The target is a probable replicative DNA helicase from Mycobacteriales, and the sequence used here may be a single domain of it: MTSDLSDETPQSDVEDYSATLDIEAQMLCSLLWTPTGRVASVMKDLTPEDFYQPVHAALFEVIAGLIAAGEPHSGAYVLMTLQRDGRTSGHIGKQMVTTLTQLMTIGVPSGALEHYAAAVLTQAYRRGFRTAAKSLAEAAESLPEDQLYEHMCSIGRERRAASQRLQAIRERRAP

The site is a largely helical surface with a few adjoining loops. The design set against it is a helical minibinder of 64 residues, which starts as: SEDEELYREFMRQVRDEELFREFMRALRNDPRFRRFARKIREAKTPREALNYLLMAILLFKILR

Modelled complex:
């Protein structure tokens, strides 16, 4: 199976535009075009786990590695890294190359990186509460009565930590 | 400078004259590269154009 540019080529420019509705894609696109000197504030508050789509988490991890190593992290250099590491083949590798190509052909985002990063973290924060609610419901069915309160408190501490990360990134993007 | 690094890397990728000719033909005529050709043409800075060019030659080599 080829992961080539033609997946998007039969479509009009409107199809390029429609890909911009994915906030994770917009954030990664912005990151790919943001110079290394301007990424530090965002990189310290985001982790691969904040991305819902596994391919986005994997691409973020590659970008973060390049930034940490002081190497260029633009789309061409990410692709070179995938090739060098033997990560352009197989189902996952082809998905990463295809996704990276799509991100780069969205275009250069006009918005600030911090805006997109806050949006990604907001979605991850809301998703974390859905997970917490499911965990509590399952605990109600399966945990001994004397362990329920501690389970709830443990979830609460994790959710407070997530809230603090979101607050931090929002405060840094203010004017 | 990043522009100079991108240019050097692109030139390294196209050292083979036959490969360069095949790549330029694909960039002009192959539907798989239509979006890259457009982005290169519409680029506002050399850095933007060189990023798209370098990525295009890398993908061309992968897809051959």
């Amino acid at each position: 199976m080829t992961s080539d540019l033609s997946d998007e080529t039969p479509q009009s420019d409107v199809e390029d535009y429609s890909a911009t509705l994915d906030i994770e894609a917009q954030m990664l696109c912005s990151l790919l075009w943001t110079p290394t000197g301007r990424v530090a504030s965002v990189m310290k508050d985001l982790t691969p786990e904040d991305f819902y789509q596994p391919v986005h988490a994997a691409l973020f991890e590659v970008i973060a590695g390049l930034i940490a190593a002081g190497e260029p992290h633009s789309g061409a250099y990410v692709l070179m890294t995938l090739q060098r590491d033997g990560r352009t083949s197989g189902h996952i590798g082809k998905q990463m190359v295809t996704t990276l190509t799509q991100l780069m052909t969205i275009g250069v985002p006009s918005g600030a990186l911090e805006h997109y990063a806050a949006a990604v973290l907001t979605q991850a924060y809301r998703r974390g509460f859905r997970t917490a609610a499911k965990s509590l419901a399952e605990a109600a069915e399966s945990l001994p009565e004397d362990q329920l309160y501690e389970h709830m408190c443990s979830i609460g501490r994790e959710r407070r930590a997530a809230s603090q990360r979101l607050q931090a990134i929002r405060e840094r993007r203010a004017p | 400078s990043e522009d100079e690094e991108l240019y050097r890397e692109f030139m390294r990728q196209v050292r083979d004259e036959e490969l360069f000719r095949e790549f330029m033909r694909a960039l002009r005529n192959d539907p798989r590269f239509r979006r890259f050709a457009r982005k290169i043409r519409e680029a506002k800075t050399p850095r933007e154009a060189l990023n798209y060019l370098l990525m295009a030659i890398l993908l061309f080599k992968i897809l051959r």

None of these binders has been made or tested, so every structure and binding effect described here is a prediction. Each round applies mutations to the template, meaning the best design so far, and is compared with it. Mutations are always in the binder.

What happens with L6F/N51L/Y52Q?

In the starting design, L6 on helix 1 rests against target Y77. On helix 4, N51 and Y52 both touch target W33. N51 also hydrogen-bonds to target S74, while Y52 contacts target M104 and bonds to its backbone. The modelled interface deteriorates sharply, and the variant cannot be placed reliably. Removing a hydrogen-bonding group and an aromatic ring may be responsible, but the three effects cannot be separated.

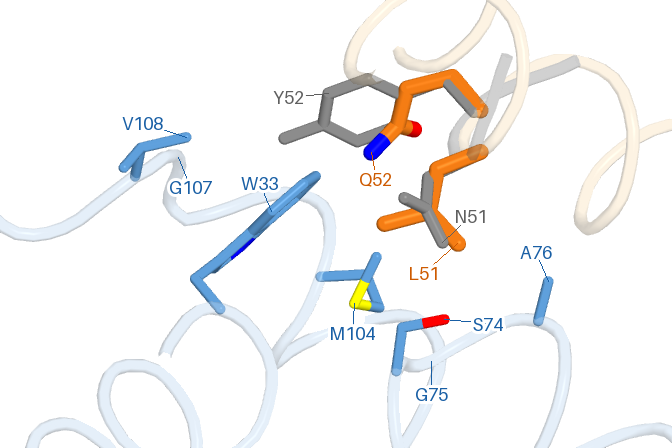
Y52Q and N51L overlaid on the earlier design's pose, with old side chains in gray, new ones in orange, and target residues including W33, S74 and M104 in blue. The close-ups each come from a single predicted structure, whose polar contacts are dashed; the text goes by what most predictions agree on, which may be fewer bonds.

How does R35Y/L58I fare?

R35, on helix 3, forms a salt bridge with target D16 and touches target T105. L58, on helix 4, lies against target L79 and M80. The pair brings a large deterioration of the modelled interface, leaving no trustworthy pose. Tyrosine cannot form the salt bridge, and isoleucine branches closer to the backbone than leucine, so either could contribute.

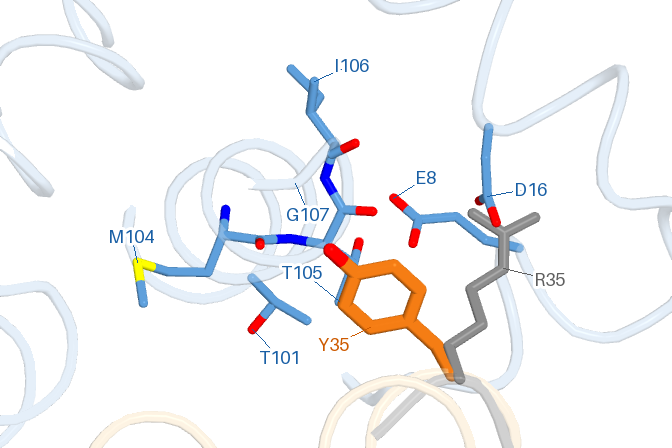
R35Y overlaid on the earlier design's pose, near target D16 and T105.

What comes of P31T/M55I?

P31, on helix 3, has no consistent target contact, whereas M55 on helix 4 nestles among target G75, A76, L79, L100, T101 and M104. The modelled interface deteriorates greatly. I55 misses target L100 and T101, binder L6 loses target Y77, and T31 finds no regular partner. Isoleucine is probably too short to span this patch, though replacing the proline could also matter.

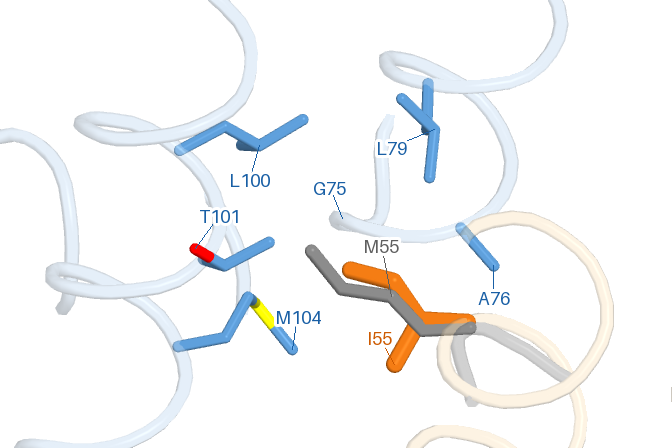
M55I among target G75, A76, L79, L100, T101 and M104.

And M55F on its own?

This replaces the same methionine, in the patch between the target helices bearing L79 and M104. The modelled interface improves, and the variant becomes the template. F55 keeps all of the methionine's partners, and binder K39 gains a hydrogen bond to the backbone of target T105. A broad, rigid ring likely fills this mostly nonpolar space more fully than a flexible chain.

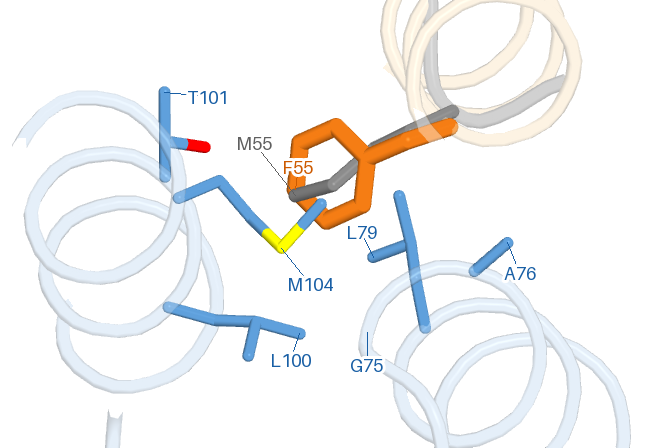
M55F with target G75, A76, L79, L100, T101 and M104.

What does N51S/F55L/L58Y do?

All three sit on helix 4, with N51 at target W33 and S74, F55 in the nonpolar patch, and L58 against target L79 and M80. Here the modelled interface deteriorates severely, and no dependable pose emerges. Serine may fall short of S74, leucine may underfill the patch, and tyrosine may crowd its neighbours, but the round isolates none of these.

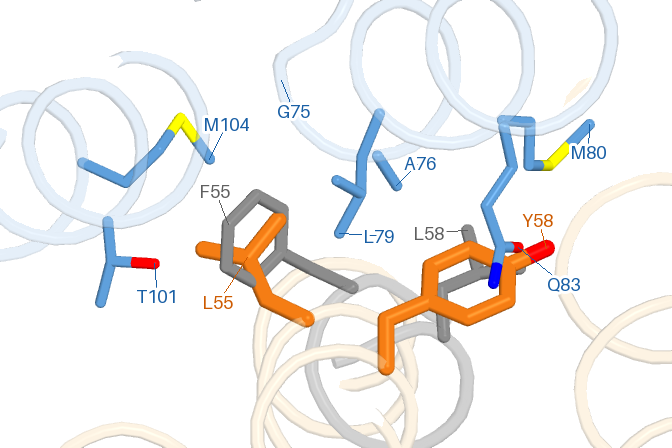
F55L and L58Y beside target L79, M80, Q83 and M104.

What is the effect of F55D?

The template's phenylalanine lies against target side chains that include L79, L100 and M104. With this single mutation, the modelled interface deteriorates drastically. The binder has no credible placement, probably because aspartate both vacates space and brings a charge that is costly to bury among hydrophobic groups.

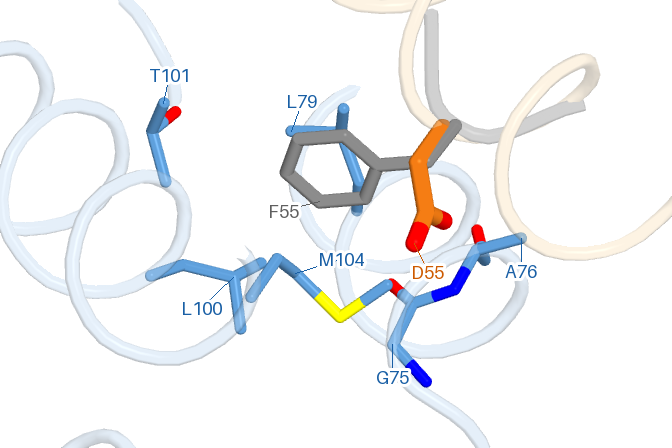
F55D overlaid on the earlier design's pose, among target A76, L79, L100 and M104.

How about R47H/N51L/L59W?

Along helix 4, R47 only grazes target W33, N51 touches W33 and bonds to target S74, and L59 meets target T101. The result is a steep deterioration of the modelled interface. H47 has no persistent contact, and W59 still meets T101. L51 lies against W33 and S74 but cannot make the hydrogen bond. That loss is a plausible cause, although the other two mutations may share the blame.

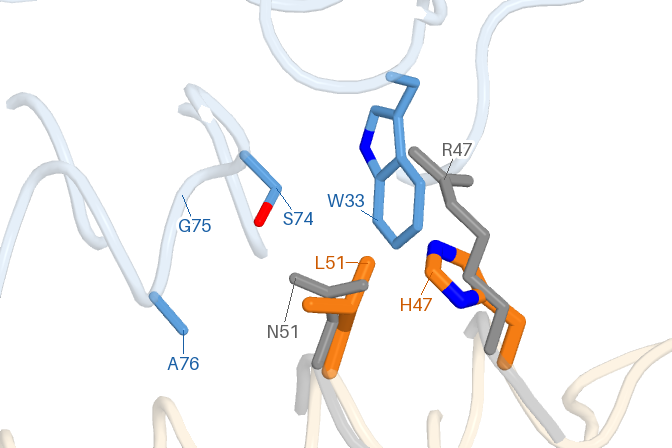
N51L and R47H near target W33 and S74.

Where does E5R/K39R lead?

E5, on helix 1, brushes target Y77. K39, on helix 3, touches target T105 and bonds to its backbone. Together the mutations improve the modelled interface, and both join M55F in the template. R5 rests on target P72, while R39 bonds to the backbone of target T105 and I106 and touches G107. Arginine's forked tip can donate hydrogen bonds to neighbouring carbonyls, which may explain the gain, though R5 could contribute too.

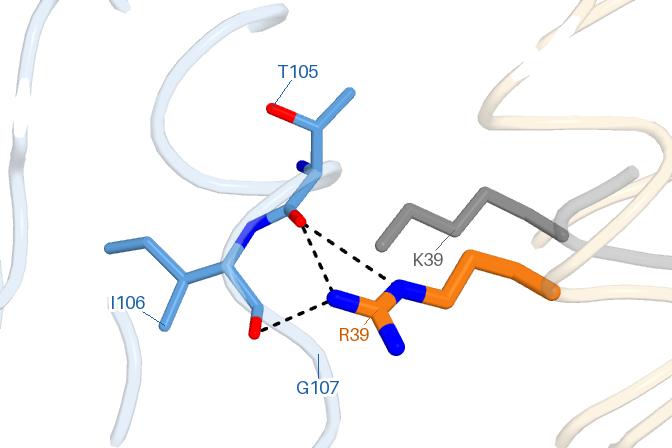
K39R alongside target T105, I106 and G107.

What if R35E reverses a charge?

In the template, R35 pairs with target D16 and leans on target T105. The modelled interface is essentially unchanged, and the template keeps arginine. E35 gives up the salt bridge but still touches T105. This suggests that the bridge adds little, as is common for charge pairs exposed to water, and that its loss alone is unlikely to explain the R35Y/L58I result.

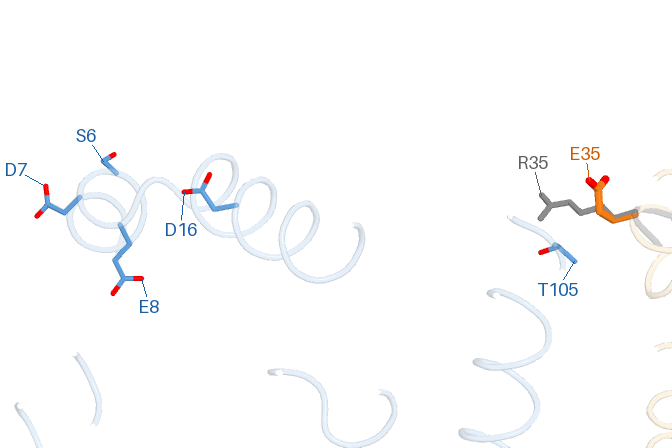
R35E with target S6, D7, E8, D16 and T105.

What follows from L19E/R34M?

L19, on helix 2, makes no lasting contact with the target, and R34, on helix 3, only skims target D7 and E8. The modelled interface deteriorates. Neither new residue touches the target consistently, so the contacts do not explain this. A disturbed binder fold or weaker attraction to the target's acidic residues is conceivable.

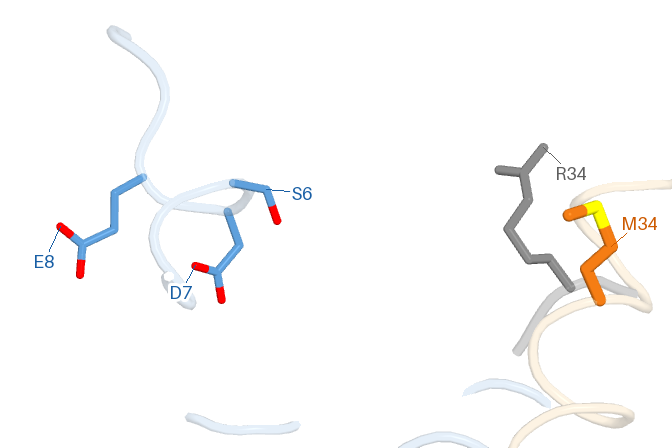
R34M with target S6, D7 and E8.

How does the design respond to Y52T/L58S?

Y52 lies against target W33 and M104, and L58 against target L79 and M80. The modelled interface deteriorates by a wide margin. T52 scarcely reaches W33, and S58 only brushes L79, M80 and Q83 of the target. Binder F36 loses M104, and binder R39 trades its backbone bonds to T105 and I106 for one to M104. The small polar replacements probably leave hydrophobic surface poorly covered.

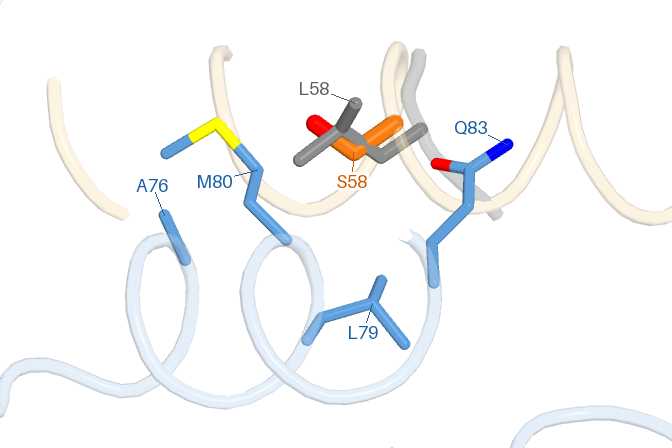
L58S opposite target A76, L79, M80 and Q83.

What does R47L/L58R bring?

R47 has no regular target partner in this template, while L58 covers target L79 and M80. Deterioration of the modelled interface is severe, and the binder's position becomes uncertain. A charged arginine facing those nonpolar side chains is the likelier cause, although R47L is not examined separately.

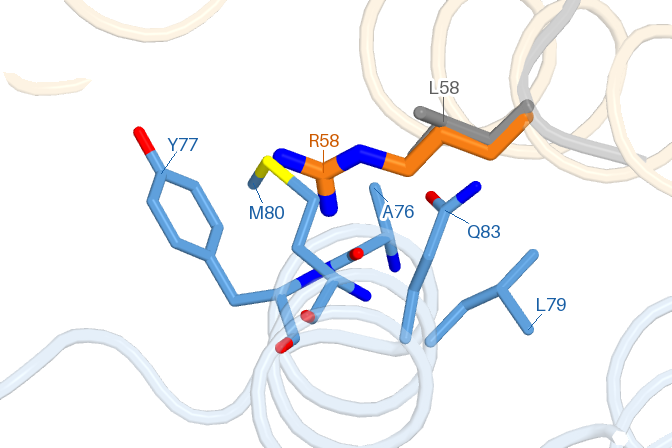
L58R overlaid on the earlier design's pose, by target L79, M80 and Q83.

What about M11R/N51E/I62L?

M11, on helix 1, lacks a consistent target contact. N51 touches target W33 and bonds to S74, and I62, near the end of helix 4, now meets target L79 and T88. This round improves the modelled interface, and all three mutations enter the template. E51 preserves the asparagine's contacts, L62 touches target T88 and V97, and R11 still has no regular partner. Binder Y52 also gains a bond to the backbone of target V108. Glutamate may accept the serine's hydrogen bond more strongly, or leucine may fit better, but no single mutation can take the credit.

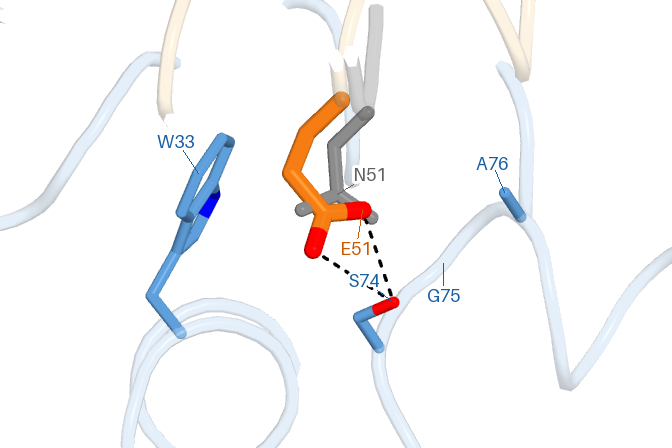
N51E next to target W33, S74, G75 and A76.

How does F36Q/F55T/L62Y turn out?

F36, on helix 3, covers target T101, M104 and T105. F55 occupies the nonpolar patch, and L62 meets target T88 and V97. The modelled interface deteriorates heavily. Q36 and T55 make only glancing contacts, while Y62 keeps the leucine's partners and bonds to the backbone of T88. Binder E51 gains a backbone bond to target A76, and Y52 moves its bond from target V108 to M104. The new hydrogen bonds apparently cannot make up for the lost aromatic packing.

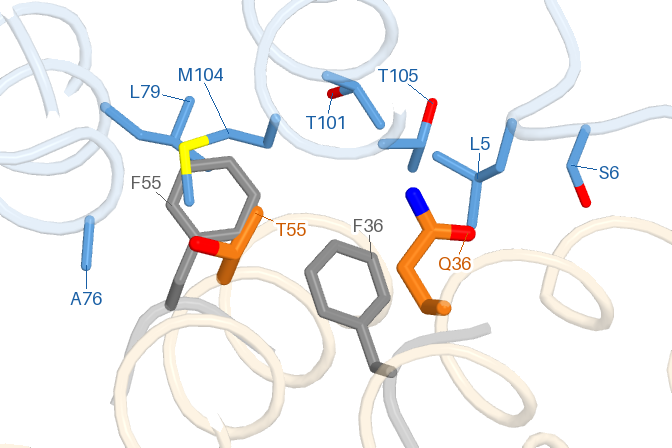
F55T and F36Q with target A76, L79, T101, M104 and T105.

What happens with Y52R alone?

The tyrosine touches target W33 and M104 and bonds to the backbone of target V108. The modelled interface holds about level, so tyrosine stays in the template. R52 still lies against W33 and bonds to the backbone of target M104 and I106. Meanwhile binder R39 touches I106 without bonding to it and loses target G107, and binder E48 loses V108. Gains and losses seem to cancel, with arginine's long chain partly standing in for the ring.

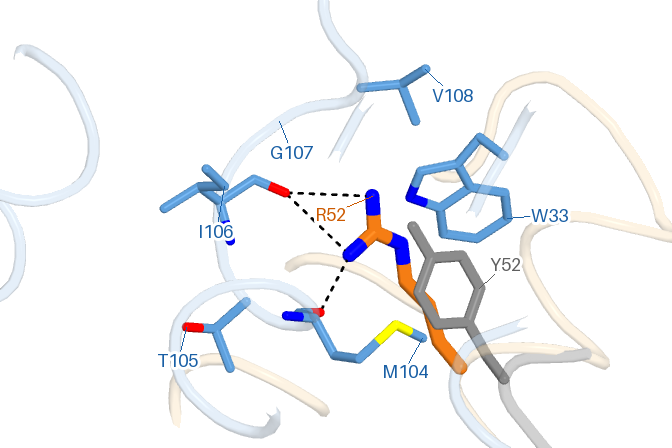
Y52R amid target W33, M104, I106 and V108.

And what does R5V do?

R5 rests against target P72. The modelled interface changes little, and the template is retained. V5 just brushes target Y77, and binder R35 loses its salt bridge to target D16. Neither that bridge nor the P72 contact appears essential, which hints that K39R mattered more in the E5R/K39R round.

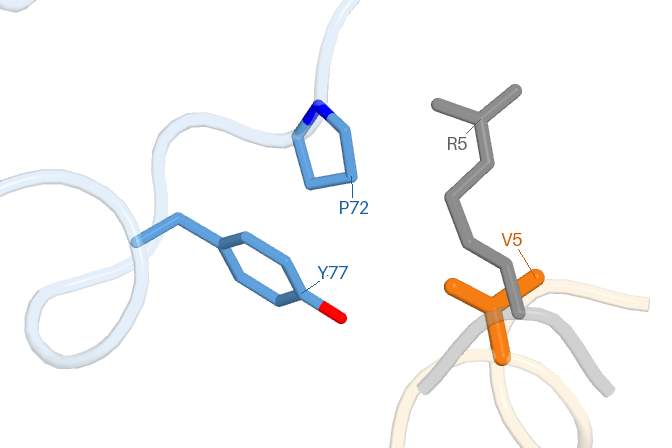
R5V with target P72 and Y77.

Which design is best overall?

It carries E5R/M11R/K39R/N51E/M55F/I62L. Its modelled interface is greatly improved over the start and is predicted with confidence. Its sequence is: SEDERLYREFRRQVRDEELFREFMRALRNDPRFRRFARRIREAKTPREALEYLLFAILLFKLLR

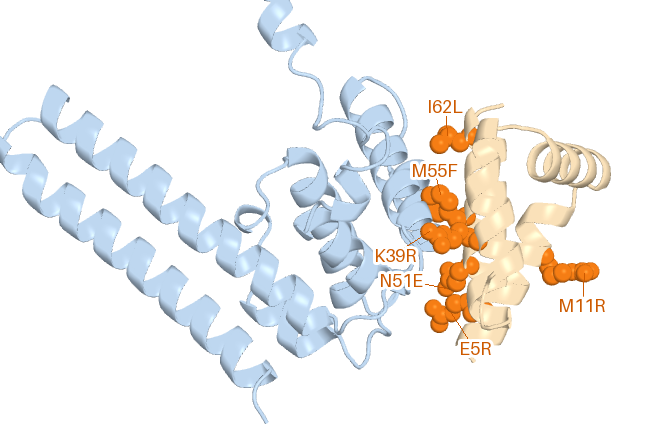
The whole final complex, with the target in pale blue, the binder in pale orange, and side chains that differ from the start as orange spheres.

What does this target want from a binder?

The predictions favor a hydrophobic face on helix 4, centred on a large nonpolar side chain at position 55 that reaches from target G75 and L79 to L100 and M104. Phenylalanine does best among those tried. Around it, the best design has F36 over target T101, M104 and T105, L58 against target A76, L79 and M80, and L62 at target T88 and V97, though these three positions are only ever varied alongside others.

Beside this core, the favored side chains supply hydrogen bonds: arginine at 39 to the backbone of target T105 and I106, and glutamate or asparagine at 51 to target S74. Position 52 suits tyrosine or arginine, each able to touch target W33 while reaching the target backbone. Position 5 tolerates valine and position 35 glutamate.

The clearest thing to avoid is aspartate at 55. Combined mutations also argue against shorter or branched residues there, leucine at 51, and small polar or charged residues at 58. Overall, the predictions favor keeping the hydrophobic core well filled and adding hydrogen bonds around it.